Client: The target is a bacterial protein containing a Knr4/Smi1-like domain. Its sequence is: MKIEHLEERVNDYRNSIKTVVDKRMLWKNKTKDILLKTLQGIVQQYDIGWKVQELSWIHNNEAINITFDSFPQELIDCTNLIPAYQFLPGGALIFSQSYNGDIYVFMLFPEIENKPQENSMIELGVYAPESITQKFIIEKVDEFLKEIIKWEVPSLKNKVGY

My starting design is a 78-residue minibinder: MAAFKLSENDGAPLTPNLLRQMLVLIFKFTKDEDELEEFLEELKEYAEENGGDDEEFKKALKRVKKEFKKKFRKRRRR

In silico complex, binder last:
Amino acid sequence: MKIEHLEERVNDYRNSIKTVVDKRMLWKNKTKDILLKTLQGIVQQYDIGWKVQELSWIHNNEAINITFDSFPQELIDCTNLIPAYQFLPGGALIFSQSYNGDIYVFMLFPEIENKPQENSMIELGVYAPESITQKFIIEKVDEFLKEIIKWEVPSLKNKVGY
Amino acid sequence: MAAFKLSENDGAPLTPNLLRQMLVLIFKFTKDEDELEEFLEELKEYAEENGGDDEEFKKALKRVKKEFKKKFRKRRRR
């Protein structure tokens, strides 16, 4: 009787490993392509200085991003002096594979020289690969842009009753 | 060994934005200090091979390290 309970737990453990493997395979077979095609389509439709990149990183994990290479050009142009802004990181939205098979979604704010660096990242959630649909990706890009806008024009985020 | 690949432009110079993202990924998902040191050395070598500047790498590392200070306590050397 007690051995039967252990066998059940051992089988649950085996199934959990299959779940992780299946999630990692789904990334390679489907989810990565959906991310690339959807994000590249967004970049092609809206020419606002962003691009899509594919990264292979730690433990053979991959990530897909949509990102601004530098601080917004219009802000650079209106400040009348600042070559240094041309090389400061712009914002990024990142969809990263993990070793457990879940997809970590987070974003980075643009950096400005001499601005405090605390809270330069927002976690947007952890999701199973099958949740990463075209609609989901568009919604995360929308969230990303909303956060960037709040960062650029802080007075908008505090309007009560809107 | 972490291999970094860019889908848009292989061989392009490593930008500060890309370097920051790679550093954030390393700090976010590395679990101990030995693994962290290993991957930071690999990223430094990658940056040198792809047109990265040592001073820019050190600046980016310092900024990202502050963001993850609580996750990894930095050991003092002597």

What is the site like?

Consultant: It is a surface of β-strands and their adjoining loops, mixing aromatic, aliphatic and polar side chains. The binder meets it with an N-terminal loop and three helices, chiefly the first. All the structures and binding outcomes here come from computation, not measurement. Each candidate is compared with the parent, the best design so far.

Client: Binder Gln21, in helix 1, hydrogen-bonds to target Asn65 and Thr67, while Lys31, in a loop, grazes target Tyr99. Would you expect Gln21→Lys + Lys31→Trp to help engagement?

Consultant: No, predicted engagement seems unaffected, so the parent stays. Lys21 hydrogen-bonds to target Gln53 and Asn65, perhaps trading one polar arrangement for an equivalent one. Trp31 finds no lasting partner.

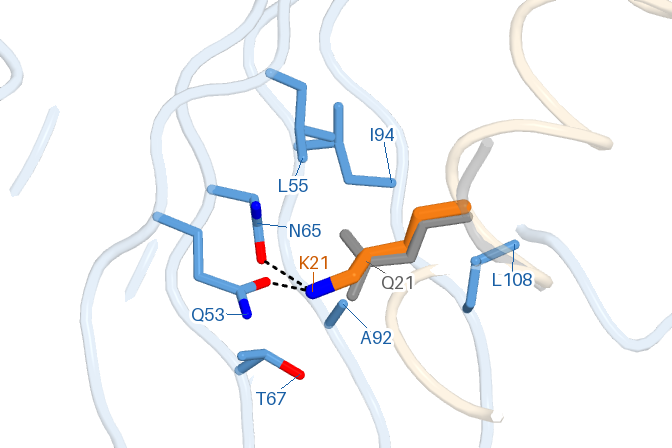
Gln21→Lys near target Gln53, Asn65 and Thr67, with the old side chain gray, the new one orange and target residues blue. Throughout, dashed lines are the polar contacts of just the one model drawn; the discussion ignores those that don't recur across predictions.

Client: Binder Lys5, in the N-terminal loop, skims target residues 54–56, and Arg63, in helix 3, forms a salt bridge with target Glu111. What happens to binding with Lys5→Pro + Arg63→Glu?

Consultant: It likely stays put, and neither mutation is kept. Pro5 rests against target Ser56. Glu63 puts a like charge near Glu111 but hydrogen-bonds to target Ser120, so gains and losses may cancel.

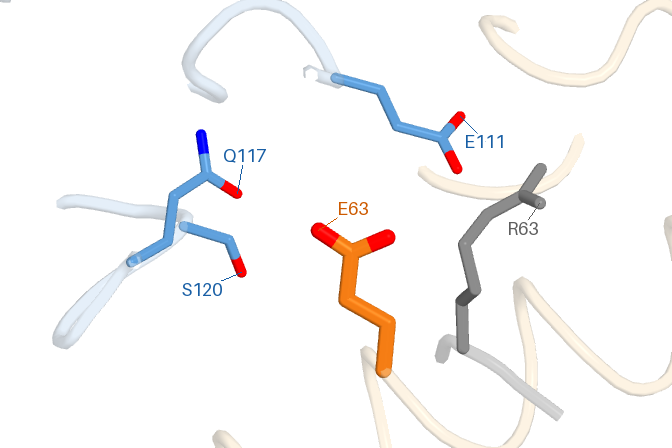
Arg63→Glu with target Glu111, Gln117 and Ser120.

Client: At the binder's tip, Ala2 has no stable contact and Ala3 brushes target Ser56 and Trp57. Is binding diminished by Ala2→Val + Ala3→Val?

Consultant: No, it is predicted to be undiminished, though no better, so the parent stands. Val3 reaches target Ile58 while binder Ile26 loses it, possibly an even exchange. Val2 still has no consistent partner.

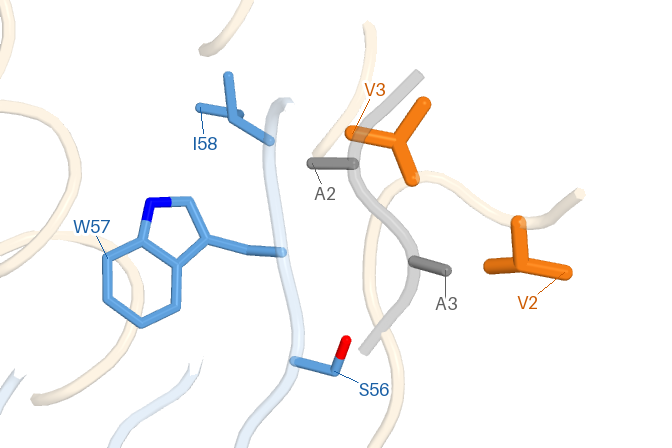
Ala2→Val + Ala3→Val with target Ser56, Trp57 and Ile58.

Client: Binder Val24, in helix 1, sits against target Phe106 and Leu108. Would you expect Val24→Gly to help?

Consultant: No, it should hinder engagement severely, and valine stays. The prediction no longer places the binder reliably. Glycine removes the side chain covering that hydrophobic patch and tends to destabilize helices; either could be responsible.

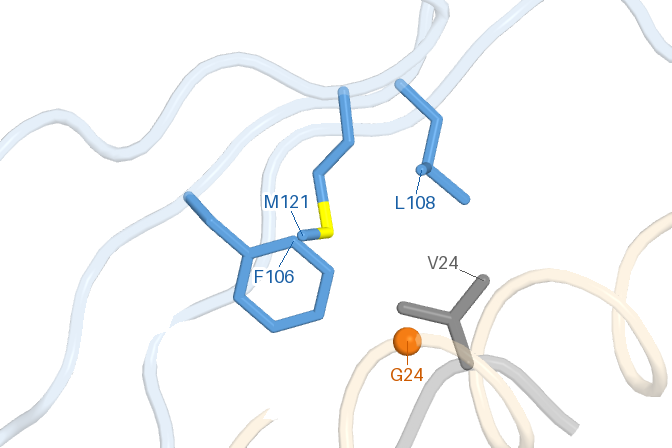
Val24→Gly with target Phe106, Leu108 and Met121.

Client: Binder Glu8, in the N-terminal loop, makes no regular contact, while Leu25, in helix 1, lies against target Trp57 and Phe106. What happens with Glu8→Asp + Leu25→Asp?

Consultant: Binding likely goes down, so the pair is dropped. Asp8 just reaches target Glu54. Asp25 keeps Trp57 and hydrogen-bonds to target Ser96, but loses Phe106. Putting a charge among aromatic rings is a plausible cost, though the mutations aren't separated here.

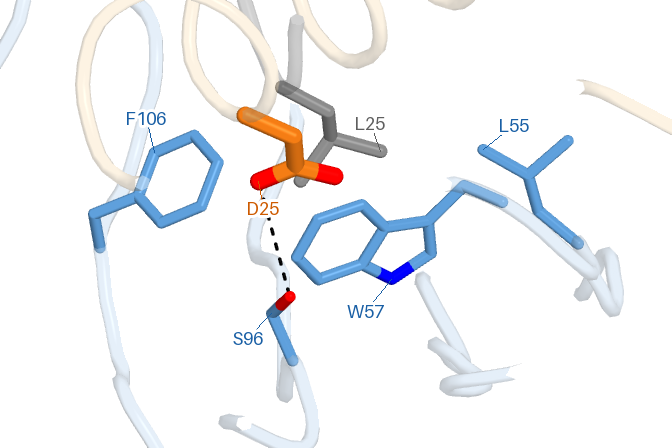
Leu25→Asp with target Leu55, Trp57, Ser96 and Phe106.

Client: Binder Lys28, in helix 1, leans on target Tyr104 and Phe106 and forms a salt bridge with Glu123. Does Lys28→His diminish binding?

Consultant: No, modelled binding is about the same, and the parent is retained. His28 keeps only Tyr104. The salt bridge seems dispensable here, perhaps because a ring suits that tyrosine.

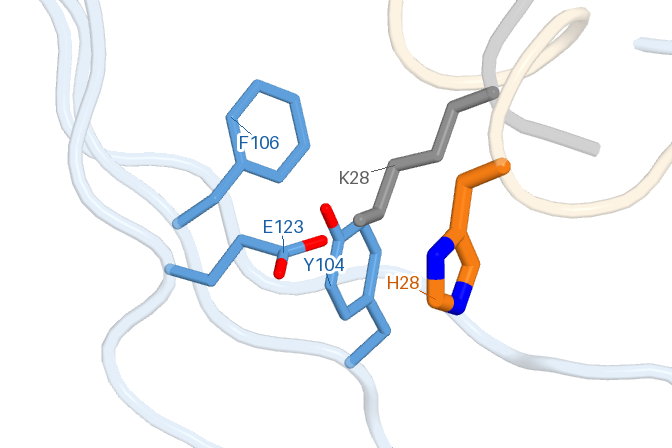
Lys28→His with target Tyr104, Phe106 and Glu123.

Client: Binder Phe29, in helix 1, contacts target Trp57 and Tyr104, and Glu35, in helix 2, grazes target His59. Would Phe29→Ile + Glu35→Phe help engagement?

Consultant: No, it should hinder it greatly, and both are discarded. No dependable bound arrangement emerges. Branched isoleucine may be a poor substitute for a flat ring among aromatics, but Phe35 could also be to blame.

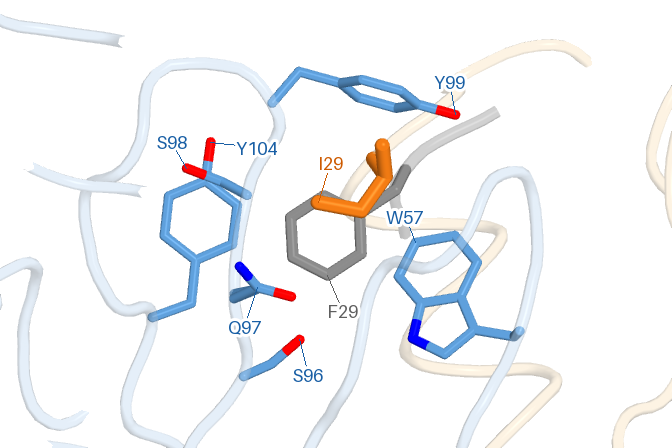
Phe29→Ile with target Trp57, Tyr99 and Tyr104.

Client: Binder Leu6, in the N-terminal loop, only brushes target Glu54 and Leu55. What happens with Leu6→Val?

Consultant: Binding likely goes up, and this candidate becomes the parent. Val6 settles against target Gln53 and Leu55. Valine favors an extended backbone, which may help the loop lie along the target's strand.

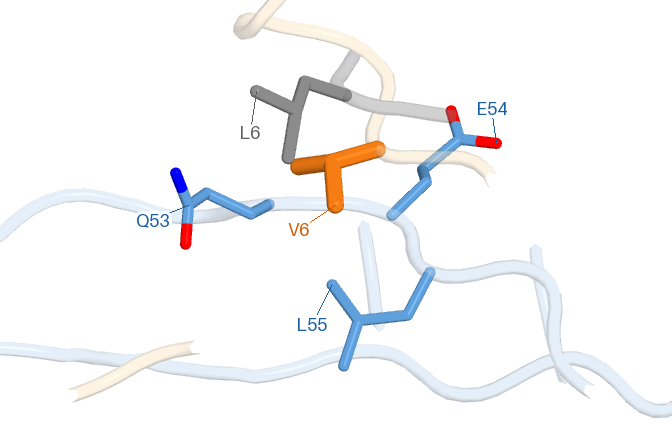
Leu6→Val with target Gln53, Glu54 and Leu55.

Client: In that loop, binder Ser7 hydrogen-bonds to the backbone of target Glu54. Binder Leu25 now touches target Trp57, Ser96, Tyr104 and Phe106. Is binding diminished by Ser7→Gln + Leu25→Tyr?

Consultant: Yes, the prediction is weaker, so neither carries forward. Gln7 keeps the backbone pairing but loses serine's side-chain bond. Tyr25 hydrogen-bonds to target Asn61 and the Gln97 backbone, yet leaves Tyr104 and Phe106, while binder Phe29 loses Trp57. Either the lost bond or the disturbed aromatic packing could explain it.

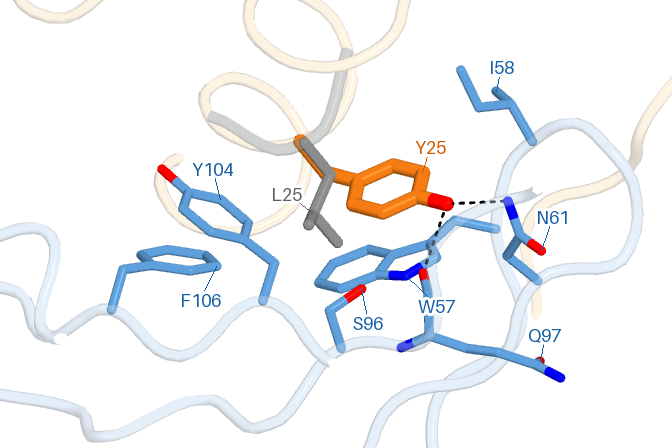
Leu25→Tyr with target Trp57, Asn61, Gln97, Tyr104 and Phe106.

Client: Binder Ser7 still holds target Glu54, and Asn17, in helix 1, hydrogen-bonds to target Thr67 and the Phe68 backbone. Would you expect Ser7→His + Asn17→Trp to help?

Consultant: No, it should hinder engagement badly, and the parent stays. His7 gives up Glu54 and touches target Ser56 instead. Trp17 keeps Thr67 and spreads over target Pro89, Gly91, Ala92 and Leu108, while binder Arg20 loses its bond to the target Phe109 backbone. Broken strand pairing or crowding by tryptophan could each contribute.

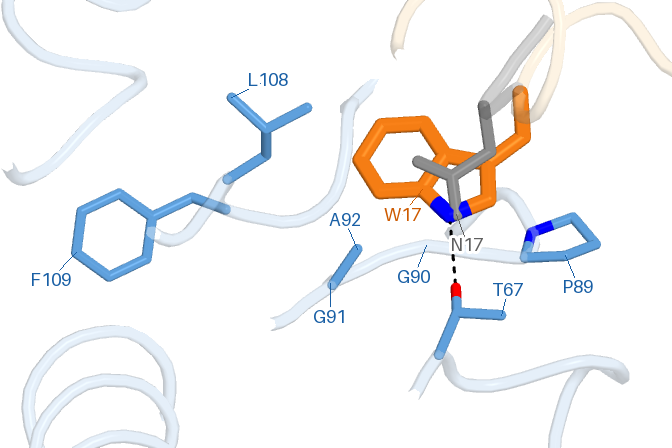
Asn17→Trp with target Thr67, Pro89, Gly91, Ala92 and Leu108.

Client: Binder Lys5 now pairs backbone to backbone with target Ser56. What happens with Lys5→Ser?

Consultant: Binding likely goes up, making this the parent, with Val6 retained. Ser5 makes the same backbone bond, so the contacts don't explain the gain.

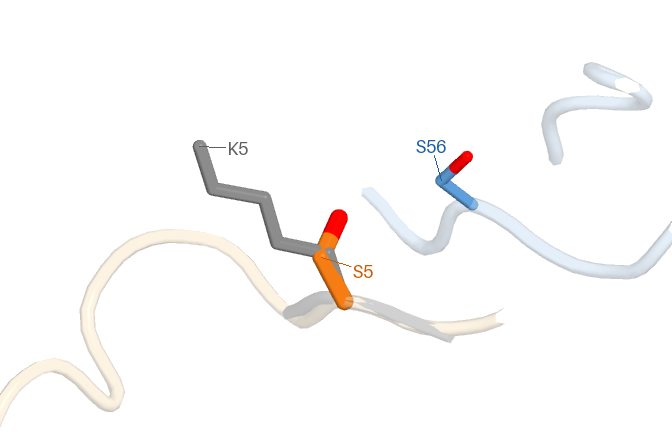
Lys5→Ser with target Ser56.

Client: Binder Arg20, in helix 1, forms a salt bridge with target Glu111 and hydrogen-bonds to the backbones of Gly90 and Phe109. Is binding diminished by Arg20→Tyr?

Consultant: Yes, it is predicted to fall, so arginine stays. Tyr20 touches target Pro89 and Leu108 and hydrogen-bonds to Ser120. That probably cannot replace a positive group able to serve both an acid and backbone carbonyls.

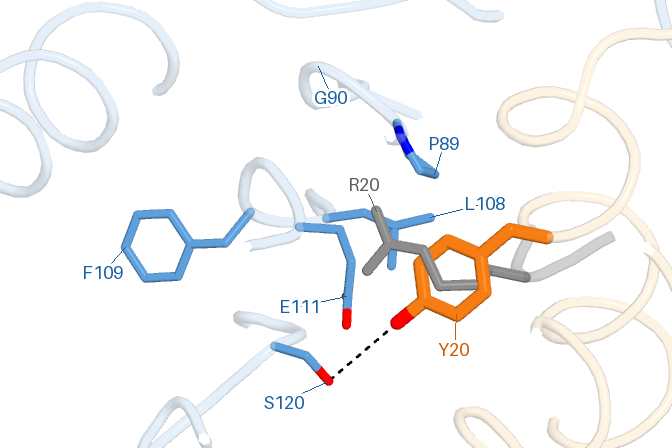
Arg20→Tyr with target Pro89, Gly90, Phe109, Glu111 and Ser120.

Client: Binder Leu18, in helix 1, lightly touches target Gln53, Leu55 and Asn65. Would Leu18→Glu help engagement?

Consultant: No, modelled engagement seems unaffected, and the mutation isn't adopted. Glu18 hydrogen-bonds to Gln53. The position seems peripheral enough to accept either a hydrophobic side chain or a charge.

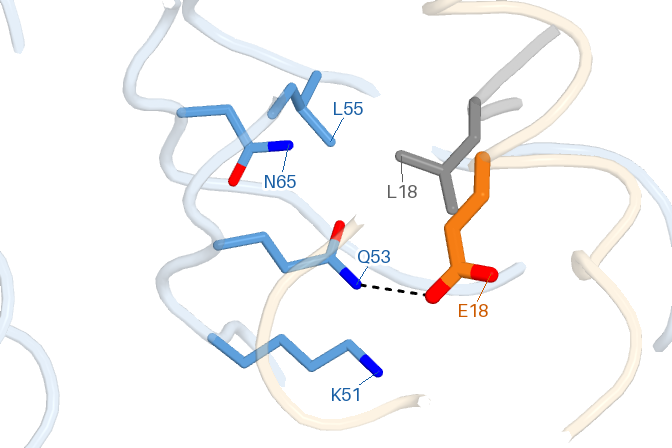
Leu18→Glu with target Gln53, Leu55 and Asn65.

Client: At the tip, binder Ala3 now rests on target Ile58. What happens with Ala3→Pro?

Consultant: Binding likely stays put, as does the parent. Pro3 only skims target Ser56, Trp57 and Ile58. Together with the valine result, this suggests the tip contributes little.

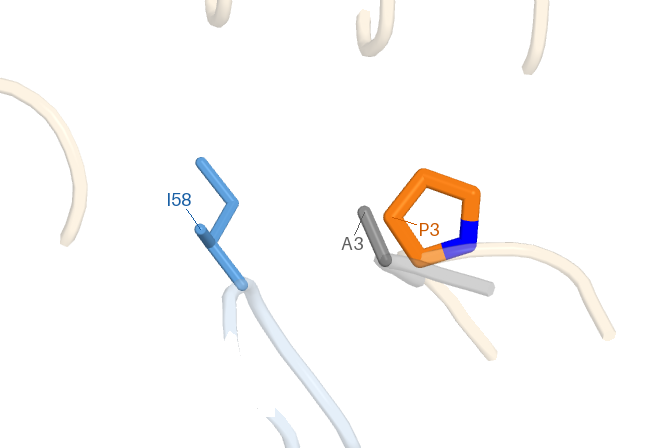
Ala3→Pro with target Ile58.

Client: Binder Glu8 now grazes target Val52, and Pro16, in helix 1, grazes target Pro89. Is binding diminished by Glu8→Asp + Pro16→Ser?

Consultant: No, it is predicted to be enhanced, and both join the parent. The Asp8 backbone hydrogen-bonds to target Lys51 and Gln53, and Ser16 to target Glu111. Binder Ser7, Asn17 and Gln21 also gain hydrogen bonds. Both the loop and the helix seem better anchored, but neither mutation can take sole credit.

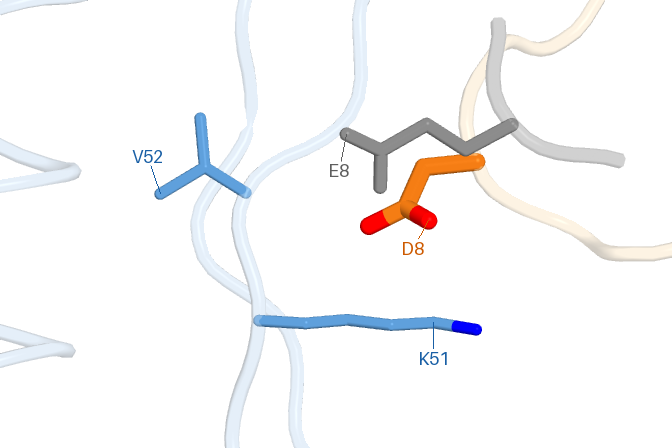
Glu8→Asp with target Lys51 and Val52.

Client: Binder Leu25 still sits among target Trp57, Ser96, Tyr104 and Phe106. Would you expect Leu25→Lys to help?

Consultant: No, it should hinder engagement sharply, so leucine stays. Lys25 retains only Trp57, and the binder's loop loses hydrogen bonds to target Lys51 and Gln53. With the aspartate and tyrosine candidates, this suggests the pocket prefers a compact, nonpolar occupant.

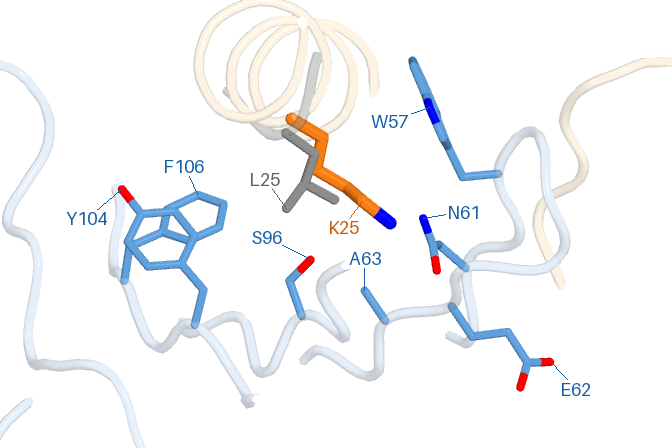
Leu25→Lys with target Trp57, Ser96, Tyr104 and Phe106.

Client: Binder Phe29 now touches target Trp57, Ser98, Tyr99 and Tyr104. What happens with Phe29→His?

Consultant: Binding likely goes down, and phenylalanine is kept. His29 hydrogen-bonds to target Ser96 but loses Tyr99, and the binder's loop loses bonds to target Lys51 and Gln53. A smaller, more polar ring probably fills this aromatic pocket less well.

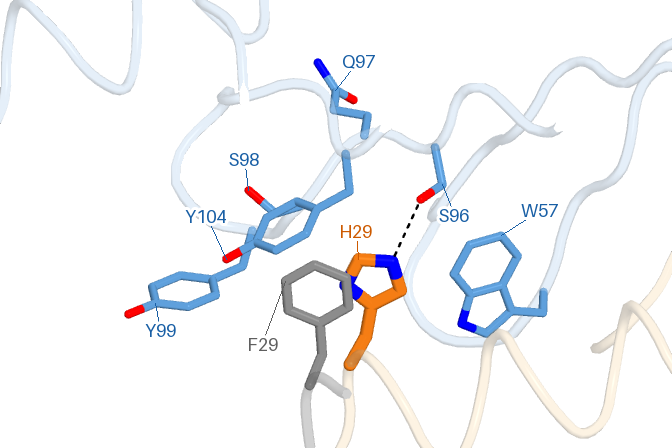
Phe29→His with target Trp57, Ser96, Tyr99 and Tyr104.

Client: Binder Lys28 lies against target Tyr104 and pairs with Glu123. Is binding diminished by Lys28→Val?

Consultant: Yes, the prediction drops, so lysine stays. Val28 keeps Tyr104 but loses the salt bridge, and the binder's loop loses bonds to target Lys51 and Gln53. Histidine lost that bridge harmlessly in an earlier parent, so valine's short reach or weak helix preference may matter too.

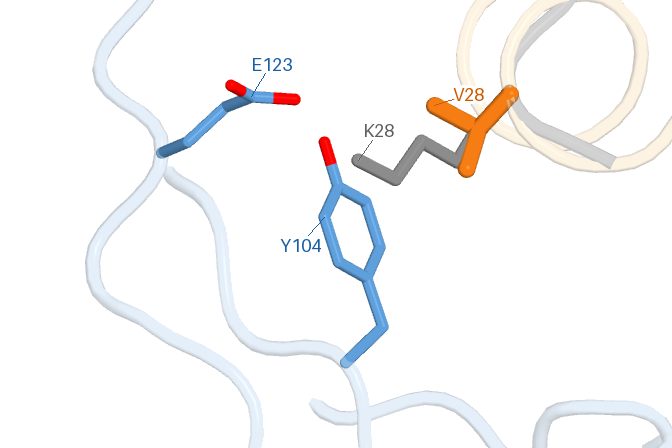
Lys28→Val with target Tyr104 and Glu123.

Client: Which design comes out best overall?

Consultant: The one carrying Lys5→Ser + Leu6→Val + Glu8→Asp + Pro16→Ser. Its predicted binding is far better than the starting design's, and its interface is modelled with confidence. Its sequence is: MAAFSVSDNDGAPLTSNLLRQMLVLIFKFTKDEDELEEFLEELKEYAEENGGDDEEFKKALKRVKKEFKKKFRKRRRR

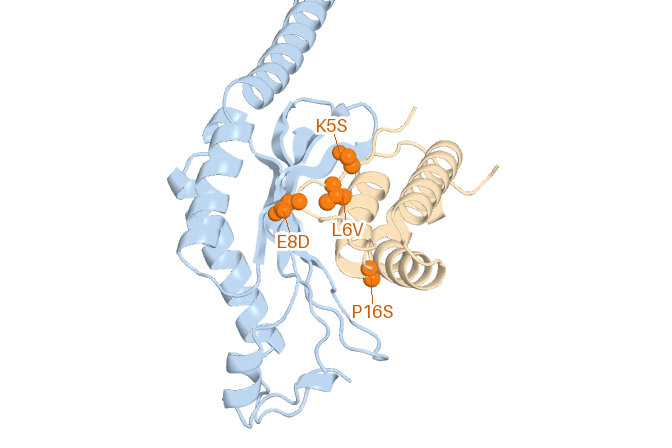
The final complex, with the target pale blue, the binder pale orange and side chains that differ from the start as orange spheres.

Client: What does this target want from a binder?

Consultant: The predictions favor a hydrophobic helix face over the target's Trp57, Tyr104 and Phe106. On the binder, that means valine at 24, leucine at 25 and phenylalanine at 29. Around them, they favor Arg20 for target Glu111 and the nearby backbone, and lysine, or possibly histidine, at 28. Binder Asn17 and Gln21 supply hydrogen bonds to target Thr67.

They also favor a loop running along target residues 51–56 through backbone hydrogen bonds, with the compact binder residues Ser5, Val6, Ser7 and Asp8. The last of these helps in combination with Ser16, which reaches target Glu111. Binder positions 2, 3, 18 and 31 look tolerant.

The changes to avoid, by these predictions, are glycine at 24, charge at 25, histidine at 29, tyrosine at 20 and valine at 28. Bulkier residues at 7, 17 and 25, and isoleucine at 29, are also suspect, though they appear only in paired mutations.